The site on the Mammaliicoccus fibrinogen-binding protein posed a problem of mixed chemistry. A helical face presented aromatic and aliphatic side chains among positively charged ones, while a neighbouring stretch offered hydroxyl and backbone groups for hydrogen bonding. A minibinder of 69 residues had to cover the nonpolar surface while satisfying the polar groups around it.

Target sequence: MQLSKKLLLAFTSLGLALTVSIGEADAKQAEQTQVKYNAYDYKKSLDEKVMAAKQAVNKLKRDKTIKSHRVAQRAVNRIHETAGKSYAAEKKKLQKEIDIVLKNNYLR

Starting binder: SLRMRVMRDFTEALLQMRAANGVSADDGEADVEIAAQYLAQDPPEDAAVLAELLDDMSPKDLVELYESQ

Predicted starting complex, target first:
């Protein structure tokens, strides 16, 4: 069974409580999972894409330049809408804000 | 290749966790939680490869890519 090594599959709740057996084997496992990509860092990276897009859209609203539009559009495109409803909602909202700037302004 | 093995292993774990918890394929937040826990427990070499894949694609997107092959 390929999943026995990675048996988070004993978890059956949508809350996904991580059940770590605290024994000698699990202590060694915890040391091996002390990698640069822990659970918090991945979820943080998703949020950082949204924050970068918000900042770029704010700059577009302020500067109203072709360059700031390109930067904002690229940043919004990097948001992973399939990572959750909140990310999909943020991406849609920020895209609408870009579209409103383009509709209401002549970019320089 | 290492990239293909890592993608396969992750996709199979995600599909099995979805099934075990009754998680819909449309529940991207549950997929993110599974991916985060998997990264924390994966060997460092595999975890780095998986993190690269997940920077480009959400877990749902990776599963869809795997299922299309």
């Amino acid at each position: 069974m390929q999943l026995s090594k990675k048996l988070l599959l004993a978890f059956t709740s949508l809350g996904l409580a991580l059940t770590v057996s605290i024994g000698e084997a699990d202590a060694k496992q915890a040391e091996q999972t002390q990698v640069k990509y822990n659970a918090y860092d991945y979820k943080k990276s998703l949020d950082e894409k949204v924050m970068a897009a918000k900042q770029a859209v704010n700059k577009l609203k302020r500067d109203k330049t072709i360059k700031s539009h390109r930067v904002a559009q690229r940043a919004v495109n990097r948001i992973h809408e399939t990572a959750g409803k909140s990310y999909a909602a943020e991406k849609k909202k920020l895209q609408k804000e870009i579209d409103i700037v383009l509709k209401n302004n002549y970019l320089r | 290749s290492l990239r293909m093995r890592v993608m396969r292993d992750f996709t199979e774990a995600l599909l099995q966790m979805r099934a075990a918890n009754g998680v819909s394929a449309d529940d991207g937040e549950a997929d993110v939680e599974i991916a985060a826990q998997y990264l924390a427990q994966d060997p460092p070499e595999d975890a780095a490869v998986l993190a690269e894949l997940l920077d480009d694609m959400s877990p749902k997107d990776l599963v869809e890519l795997y299922e299309s092959q």

At the start, the binder's second helix laid Val32, Ala36 and Leu39 along the target face around Tyr42, and its Glu33 paired with target Lys43. From the third helix, Leu54 also met target Tyr42, and Asp55 formed salt bridges with target Lys49 and Arg78. Binder Ser58 and Asp61 hydrogen-bonded to target Thr82.

All structures and effects came from comparing computed models, and none was measured. Each variant was made from, and judged against, the best design so far, called the parent.

## Variant 1: Met17Arg

The first change was Met17Arg, and predicted binding improved greatly. In the binder's first helix, methionine had only grazed target Phe11, and arginine found no lasting partner. The binder shifted, bringing its Glu29 against target Gly84 and taking its Lys60 off target Thr82, so the benefit was probably indirect. This variant became the parent.

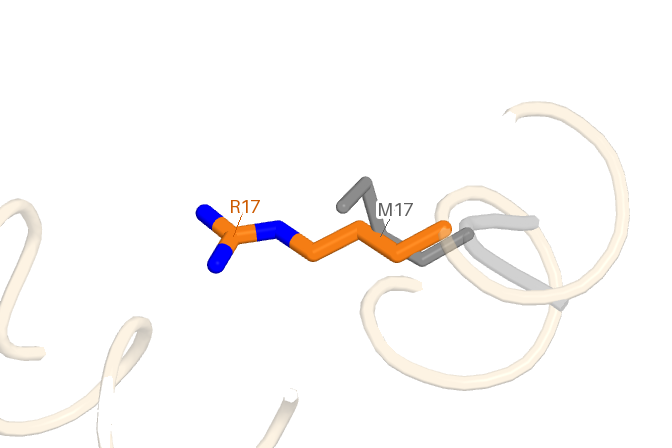
Met17Arg, with the old binder laid onto the new pose, the old side chain gray and the new orange; target residues, blue in close-ups, are here too distant to draw. Only one of the repeated predictions is pictured each time, with dashes for its possible hydrogen bonds; a bond that most other predictions lack is treated as absent in the text.

## Variant 2: Glu52Asp and Ser58Phe

Glu52Asp with Ser58Phe produced a probable impairment, and a large one. The binder could no longer be placed reliably. Its Glu52, in the third helix, had made no stable contact, whereas its loop residue Ser58 had hydrogen-bonded to target His80 and Thr82. A bulky ring lacking the hydroxyl was the likelier cause, although the changes were not separated.

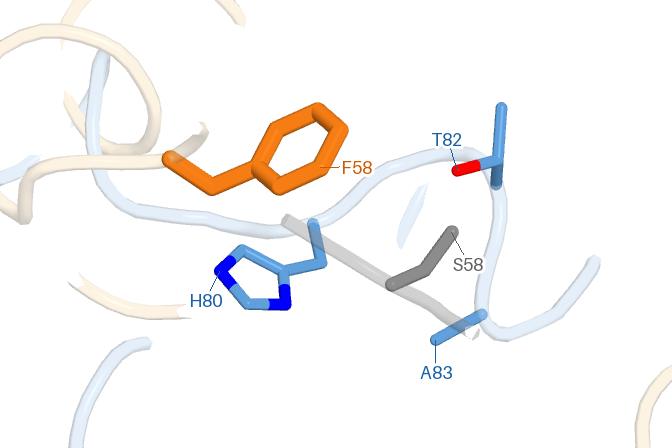
Ser58Phe, laid onto the parent's pose, with target His80, Thr82 and Ala83.

## Variant 3: Ser58Arg

Ser58Arg was likely a major setback. Arginine gained a salt bridge to target Glu81 but gave up serine's hydrogen bonds. As the pose moved, binder Asp55 lost its backbone hydrogen bond to target His80, and binder Asp61 came away from target Thr82. The new charge pair apparently could not repay the disruption of this polar network.

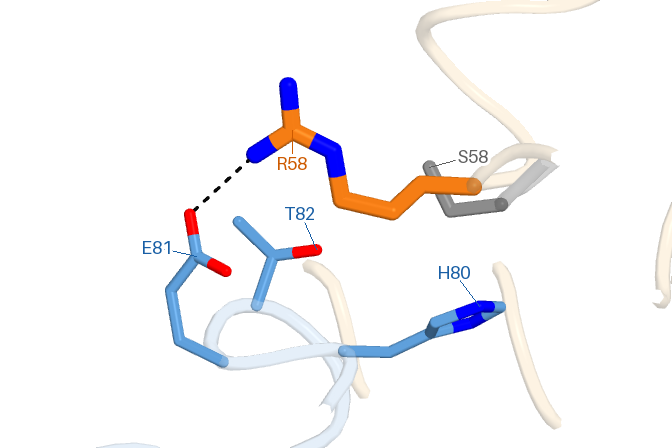
Ser58Arg with target His80, Glu81 and Thr82, the old binder laid onto the new pose.

## Variant 4: Gln41Val

Under Gln41Val, predicted binding was far worse. Glutamine, at the end of the binder's second helix, had only brushed target Val35, yet no reliable complex emerged with valine. The contacts did not explain this, though valine's poor helix-forming tendency may have contributed.

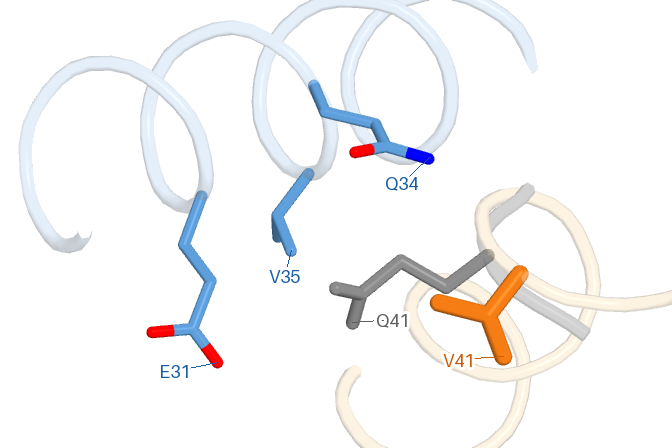
Gln41Val with target Glu31, Gln34 and Val35.

## Variant 5: Asp42Ala

For Asp42Ala, the computed result was a gain over the parent. Neither residue at this binder loop position held a contact with the target. Elsewhere, binder Glu33 now lay against target Lys43, and binder Asp55 added a backbone hydrogen bond to target Lys49, suggesting a subtle adjustment of the fit. Ala42 was carried forward with Arg17.

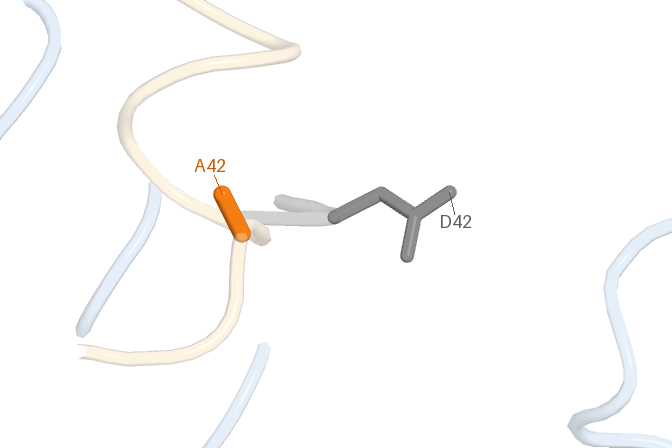
Asp42Ala, the old binder laid onto the new pose, with no target residue near enough to draw.

## Variant 6: Ala36Ser and Asp61Leu

Ala36Ser and Asp61Leu were made together, and modelled binding worsened sharply. Binder Ala36 had rested on target Ala39, which serine scarcely reached. In the fourth helix, leucine could not keep aspartate's hydrogen bond to target Thr82, and the backbone bond between binder Asp55 and target Lys49 also disappeared. Either mismatch of polarity could have been responsible.

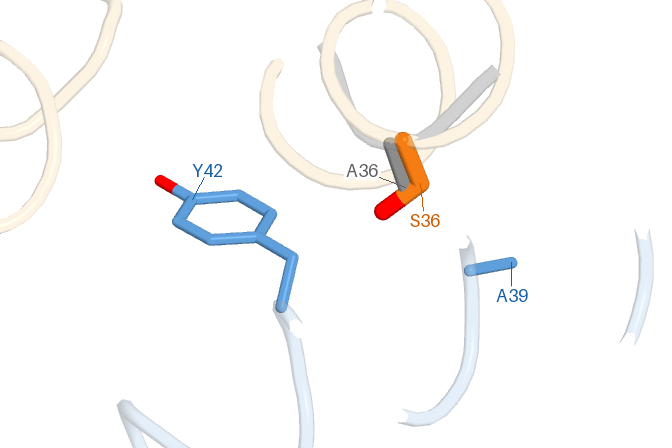
Ala36Ser with target Ala39 and Tyr42, the old binder laid onto the new pose.

## Variant 7: Ala35Asp

The probable effect of Ala35Asp was severe impairment. Alanine in the binder's second helix had lightly touched target Tyr42, and with aspartate the binder had no dependable placement. A carboxylate so near the ring may have been both crowded and deprived of water.

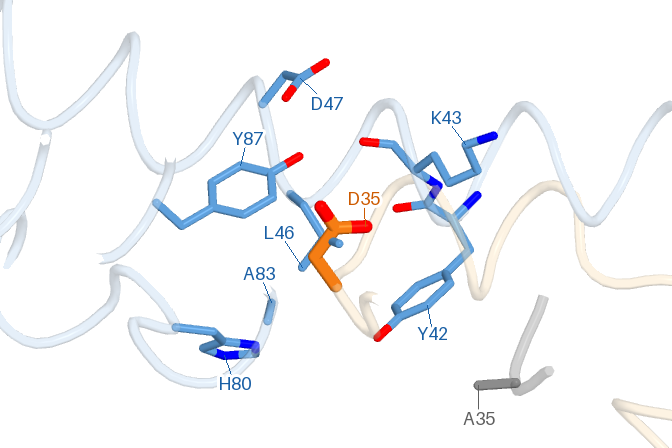
Ala35Asp, laid onto the parent's pose, among target residues including Tyr42, Lys43, Leu46 and His80.

## Variant 8: Asp55Trp

Asp55Trp was likely a large setback. The third-helix aspartate had paired with target Lys49 and Arg78 and made backbone hydrogen bonds to target Lys49 and His80. Tryptophan gave no credible binding arrangement, consistent with this basic patch needing a compact, negatively charged partner.

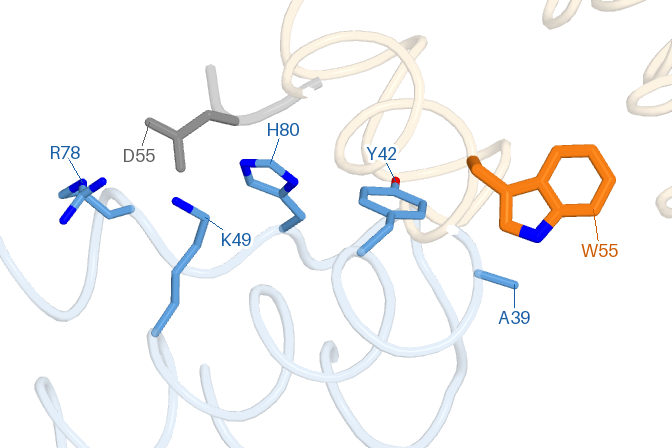
Asp55Trp, laid onto the parent's pose, with target Ala39, Tyr42, Lys49, Arg78 and His80.

## Variant 9: Met57Asn and Ser58Gly

Under Met57Asn and Ser58Gly, binding was predicted to be worse. In the binder loop, Asn57 remained as marginal a contact as methionine had been. Gly58 made a backbone hydrogen bond to target His80 but lost serine's hold on target Thr82 and Ala83, while binder Leu39 slipped off target Tyr42. The missing hydroxyl was a plausible, though not isolated, cause.

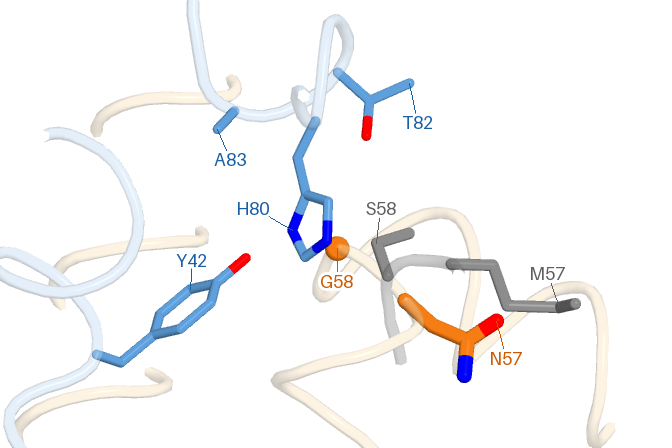
Ser58Gly and Met57Asn with target Tyr42, His80, Thr82 and Ala83.

## Variant 10: Ser58Thr

For Ser58Thr, the computed result was a heavy loss relative to the parent. Threonine retained a hydroxyl like the one that had bonded to target Thr82, yet the complex became uncertain. Its additional methyl group may not have fitted beside target Thr82 and Ala83, implying that size mattered here as well as hydrogen bonding.

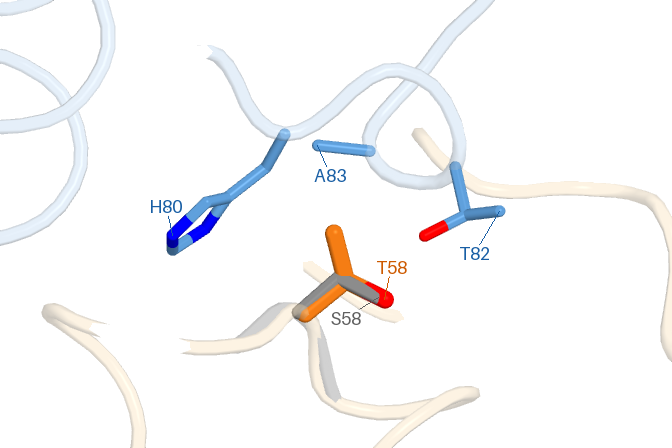
Ser58Thr, laid onto the parent's pose, with target His80, Thr82 and Ala83.

## Variant 11: Gly28Met and Ala42Asn

Gly28Met was paired with Ala42Asn, and predicted binding fell steeply, leaving no trustworthy pose. Gly28, in the binder's second helix, had skimmed target Thr82, Ala83 and Gly84, while binder Ala42 had no regular partner. Methionine may have obstructed that close approach, but an effect of the loop change could not be excluded.

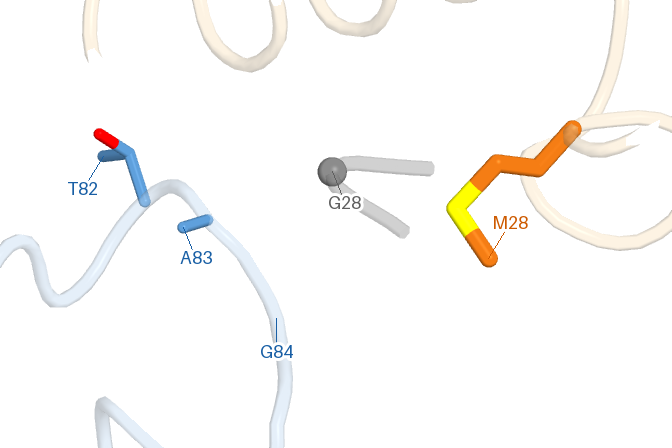
Gly28Met, laid onto the parent's pose, with target Thr82, Ala83 and Gly84.

## Variant 12: Ala36Phe

Ala36Phe brought a probable impairment of considerable size. The binder's methyl group had sat against target Ala39, and with phenylalanine no convincing complex was modelled. The helices presumably ran too close together here to admit a ring.

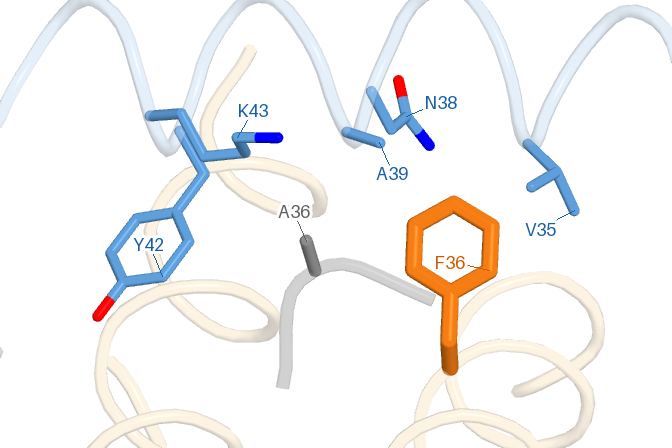
Ala36Phe, laid onto the parent's pose, with target Val35, Asn38, Ala39, Tyr42 and Lys43.

## Variant 13: Leu39Arg

Leu39Arg was likely a setback. Leucine in the second helix had packed against target Tyr42, which arginine only grazed, and binder Glu33 lost its packing against target Lys43. A branched hydrocarbon seemed to cover the aromatic ring better than a flexible, charged chain.

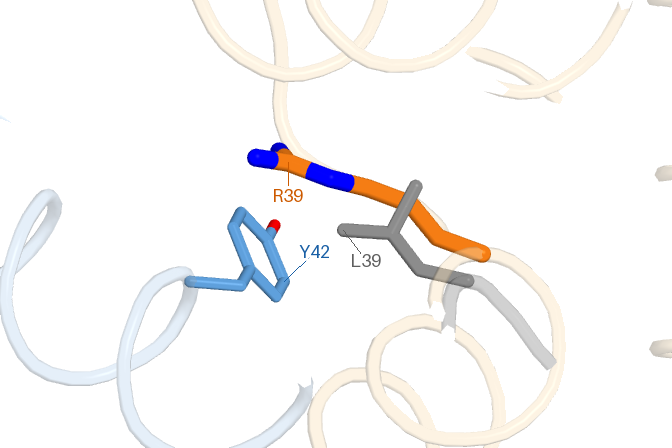
Leu39Arg beside target Tyr42.

## Variant 14: Gln41Phe

Under Gln41Phe, predicted binding was essentially unaffected. Glutamine had made no persistent contact in this parent, and although the pose moved, phenylalanine only brushed target Leu16, Gln34 and Tyr37. This peripheral position evidently accepted bulk, so the earlier valine result was unlikely to reflect size or hydrophobicity alone. The parent was retained.

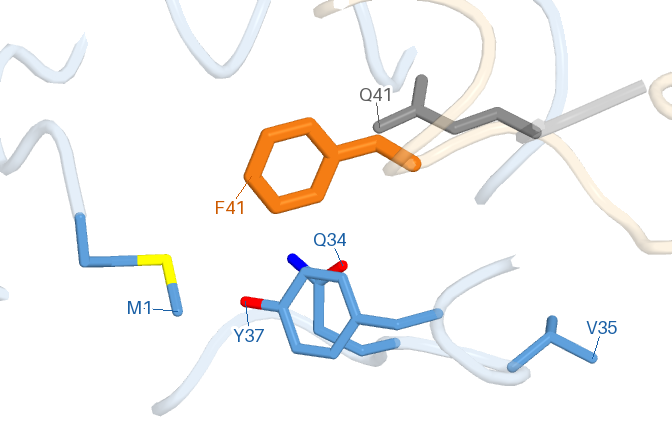
Gln41Phe with target Met1, Gln34, Val35 and Tyr37.

## Variant 15: Gly28Asp

For Gly28Asp, the modelled result was a loss relative to the parent. Aspartate pressed on target Thr82 and Ala83, which glycine had merely skimmed, and binder Glu29 gained a hydrogen bond to the backbone of target Lys85. However, binder Val32 lost its packing against target Tyr42. Added contact at the edge appeared to cost a better fit at the centre.

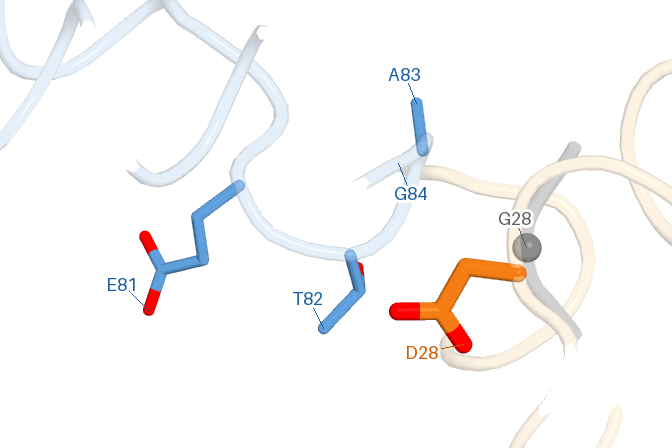
Gly28Asp with target Glu81, Thr82, Ala83 and Gly84.

## Variant 16: Val32Asp

Val32Asp amounted to a probable wash. Valine in the second helix had lain against target Tyr42, Lys43, Leu46 and Ala83. In a shifted pose, aspartate kept much of that packing and hydrogen-bonded to target Tyr42, His80, Thr82 and the Ala83 backbone. Binder Asp31, Ala36 and Leu54 gained contacts, but binder Asp55 lost its backbone hydrogen bonds and Glu33 its packing. These exchanges apparently cancelled, and valine was kept.

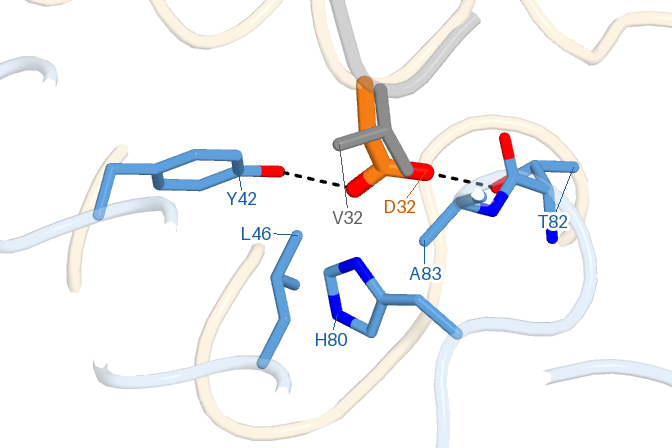
Val32Asp with target Tyr42, Leu46, His80, Thr82 and Ala83, the old binder laid onto the new pose.

## Variant 17: Gly28Val and Pro59Glu

Gly28Val with Pro59Glu was likely a serious setback, and the binder's position could not be established. Valine may have crowded the target segment from Thr82 to Gly84, in keeping with the other replacements of binder Gly28. Equally, removing the proline that began the fourth helix, near target Tyr42, may have loosened the local backbone.

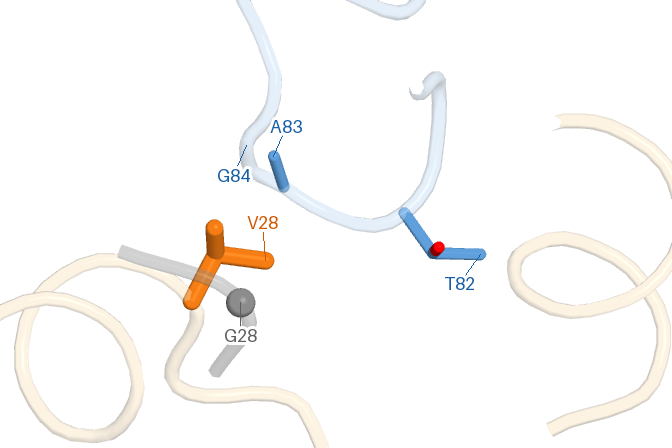
Gly28Val, laid onto the parent's pose, with target Thr82, Ala83 and Gly84.

## Variant 18: Ala35Val and Asp55Gln

Under Ala35Val and Asp55Gln, expected binding was much worse, and no well-defined complex remained. Valine added bulk beside target Tyr42, while glutamine removed the charge that had paired with target Lys49 and Arg78. Both binder positions had been sensitive when changed alone, so neither could be singled out.

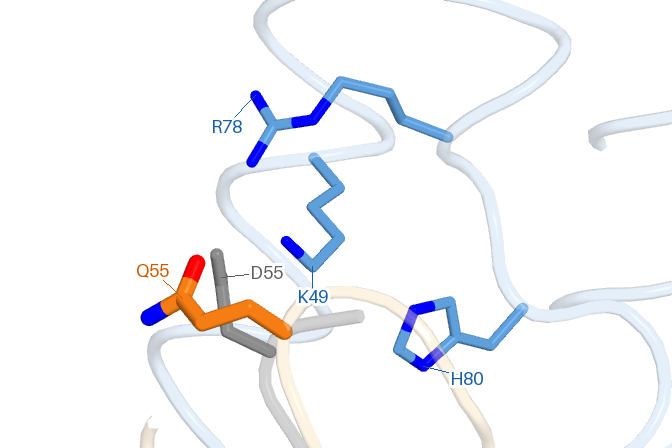
Asp55Gln, laid onto the parent's pose, with target Lys49, Arg78 and His80.

## Variant 19: Ala51Arg and Met57Val

Ala51Arg with Met57Val gave a computed gain over the parent. In the third helix, arginine just reached target Asn38, where alanine had had no partner, and in the loop valine grazed target His80 as methionine had. The pose shifted, but these faint contacts neither explained the gain nor assigned it to one change. Both were kept.

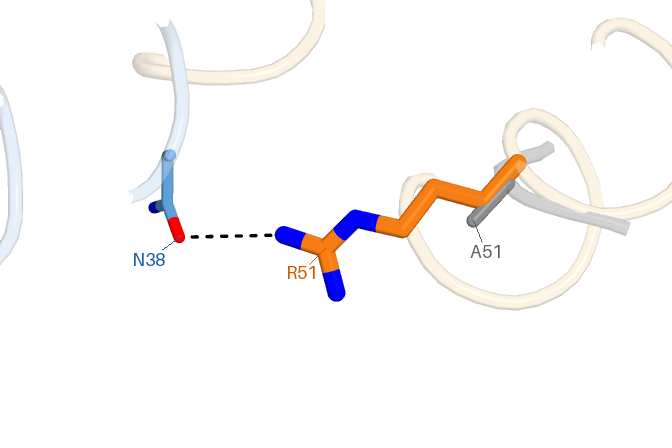
Ala51Arg beside target Asn38.

## The resulting design

The best design combined Met17Arg, Asp42Ala, Ala51Arg and Met57Val. It ranked far above the start in predicted binding, and its interface was modelled with confidence.

Final binder: SLRMRVMRDFTEALLQRRAANGVSADDGEADVEIAAQYLAQAPPEDAAVLRELLDDVSPKDLVELYESQ

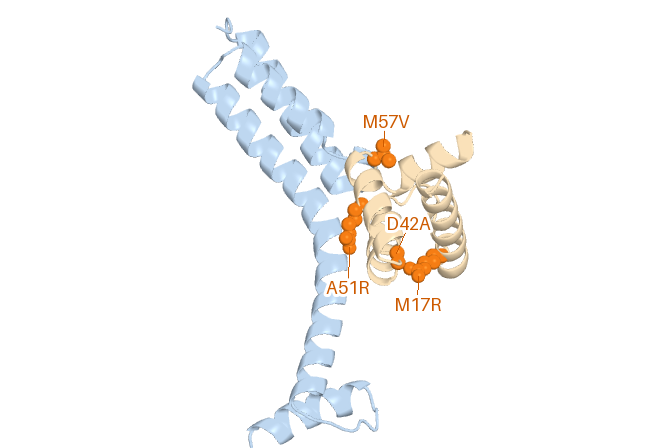
The final complex, with the target pale blue, the binder pale orange and the side chains that differ from the start as orange spheres.

## What the target asked of a binder

The predictions favored a nonpolar cover for target Tyr42, supplied by binder Val32, Ala35, Leu39, Leu54 and Pro59. Around it they favored acidic partners for the basic residues, with binder Asp55 facing target Lys49 and Arg78, and binder Glu33 facing target Lys43. Target Thr82 was served by short hydrogen-bonding side chains, binder Ser58 and Asp61. Every variant that replaced Ser58 or Asp55 ranked lower, even the conservative Ser58Thr.

Where the chains approached closely, the models favored the small binder residues Gly28, Ala35 and Ala36. They argued against bulk at those positions and against burdening binder position 35 with aspartate or position 39 with arginine, although aspartate was tolerated at position 32, where it found hydrogen-bond partners. The predicted gains all came from changes with little or no direct target contact, which favored preserving the central contacts and varying the positions outside them.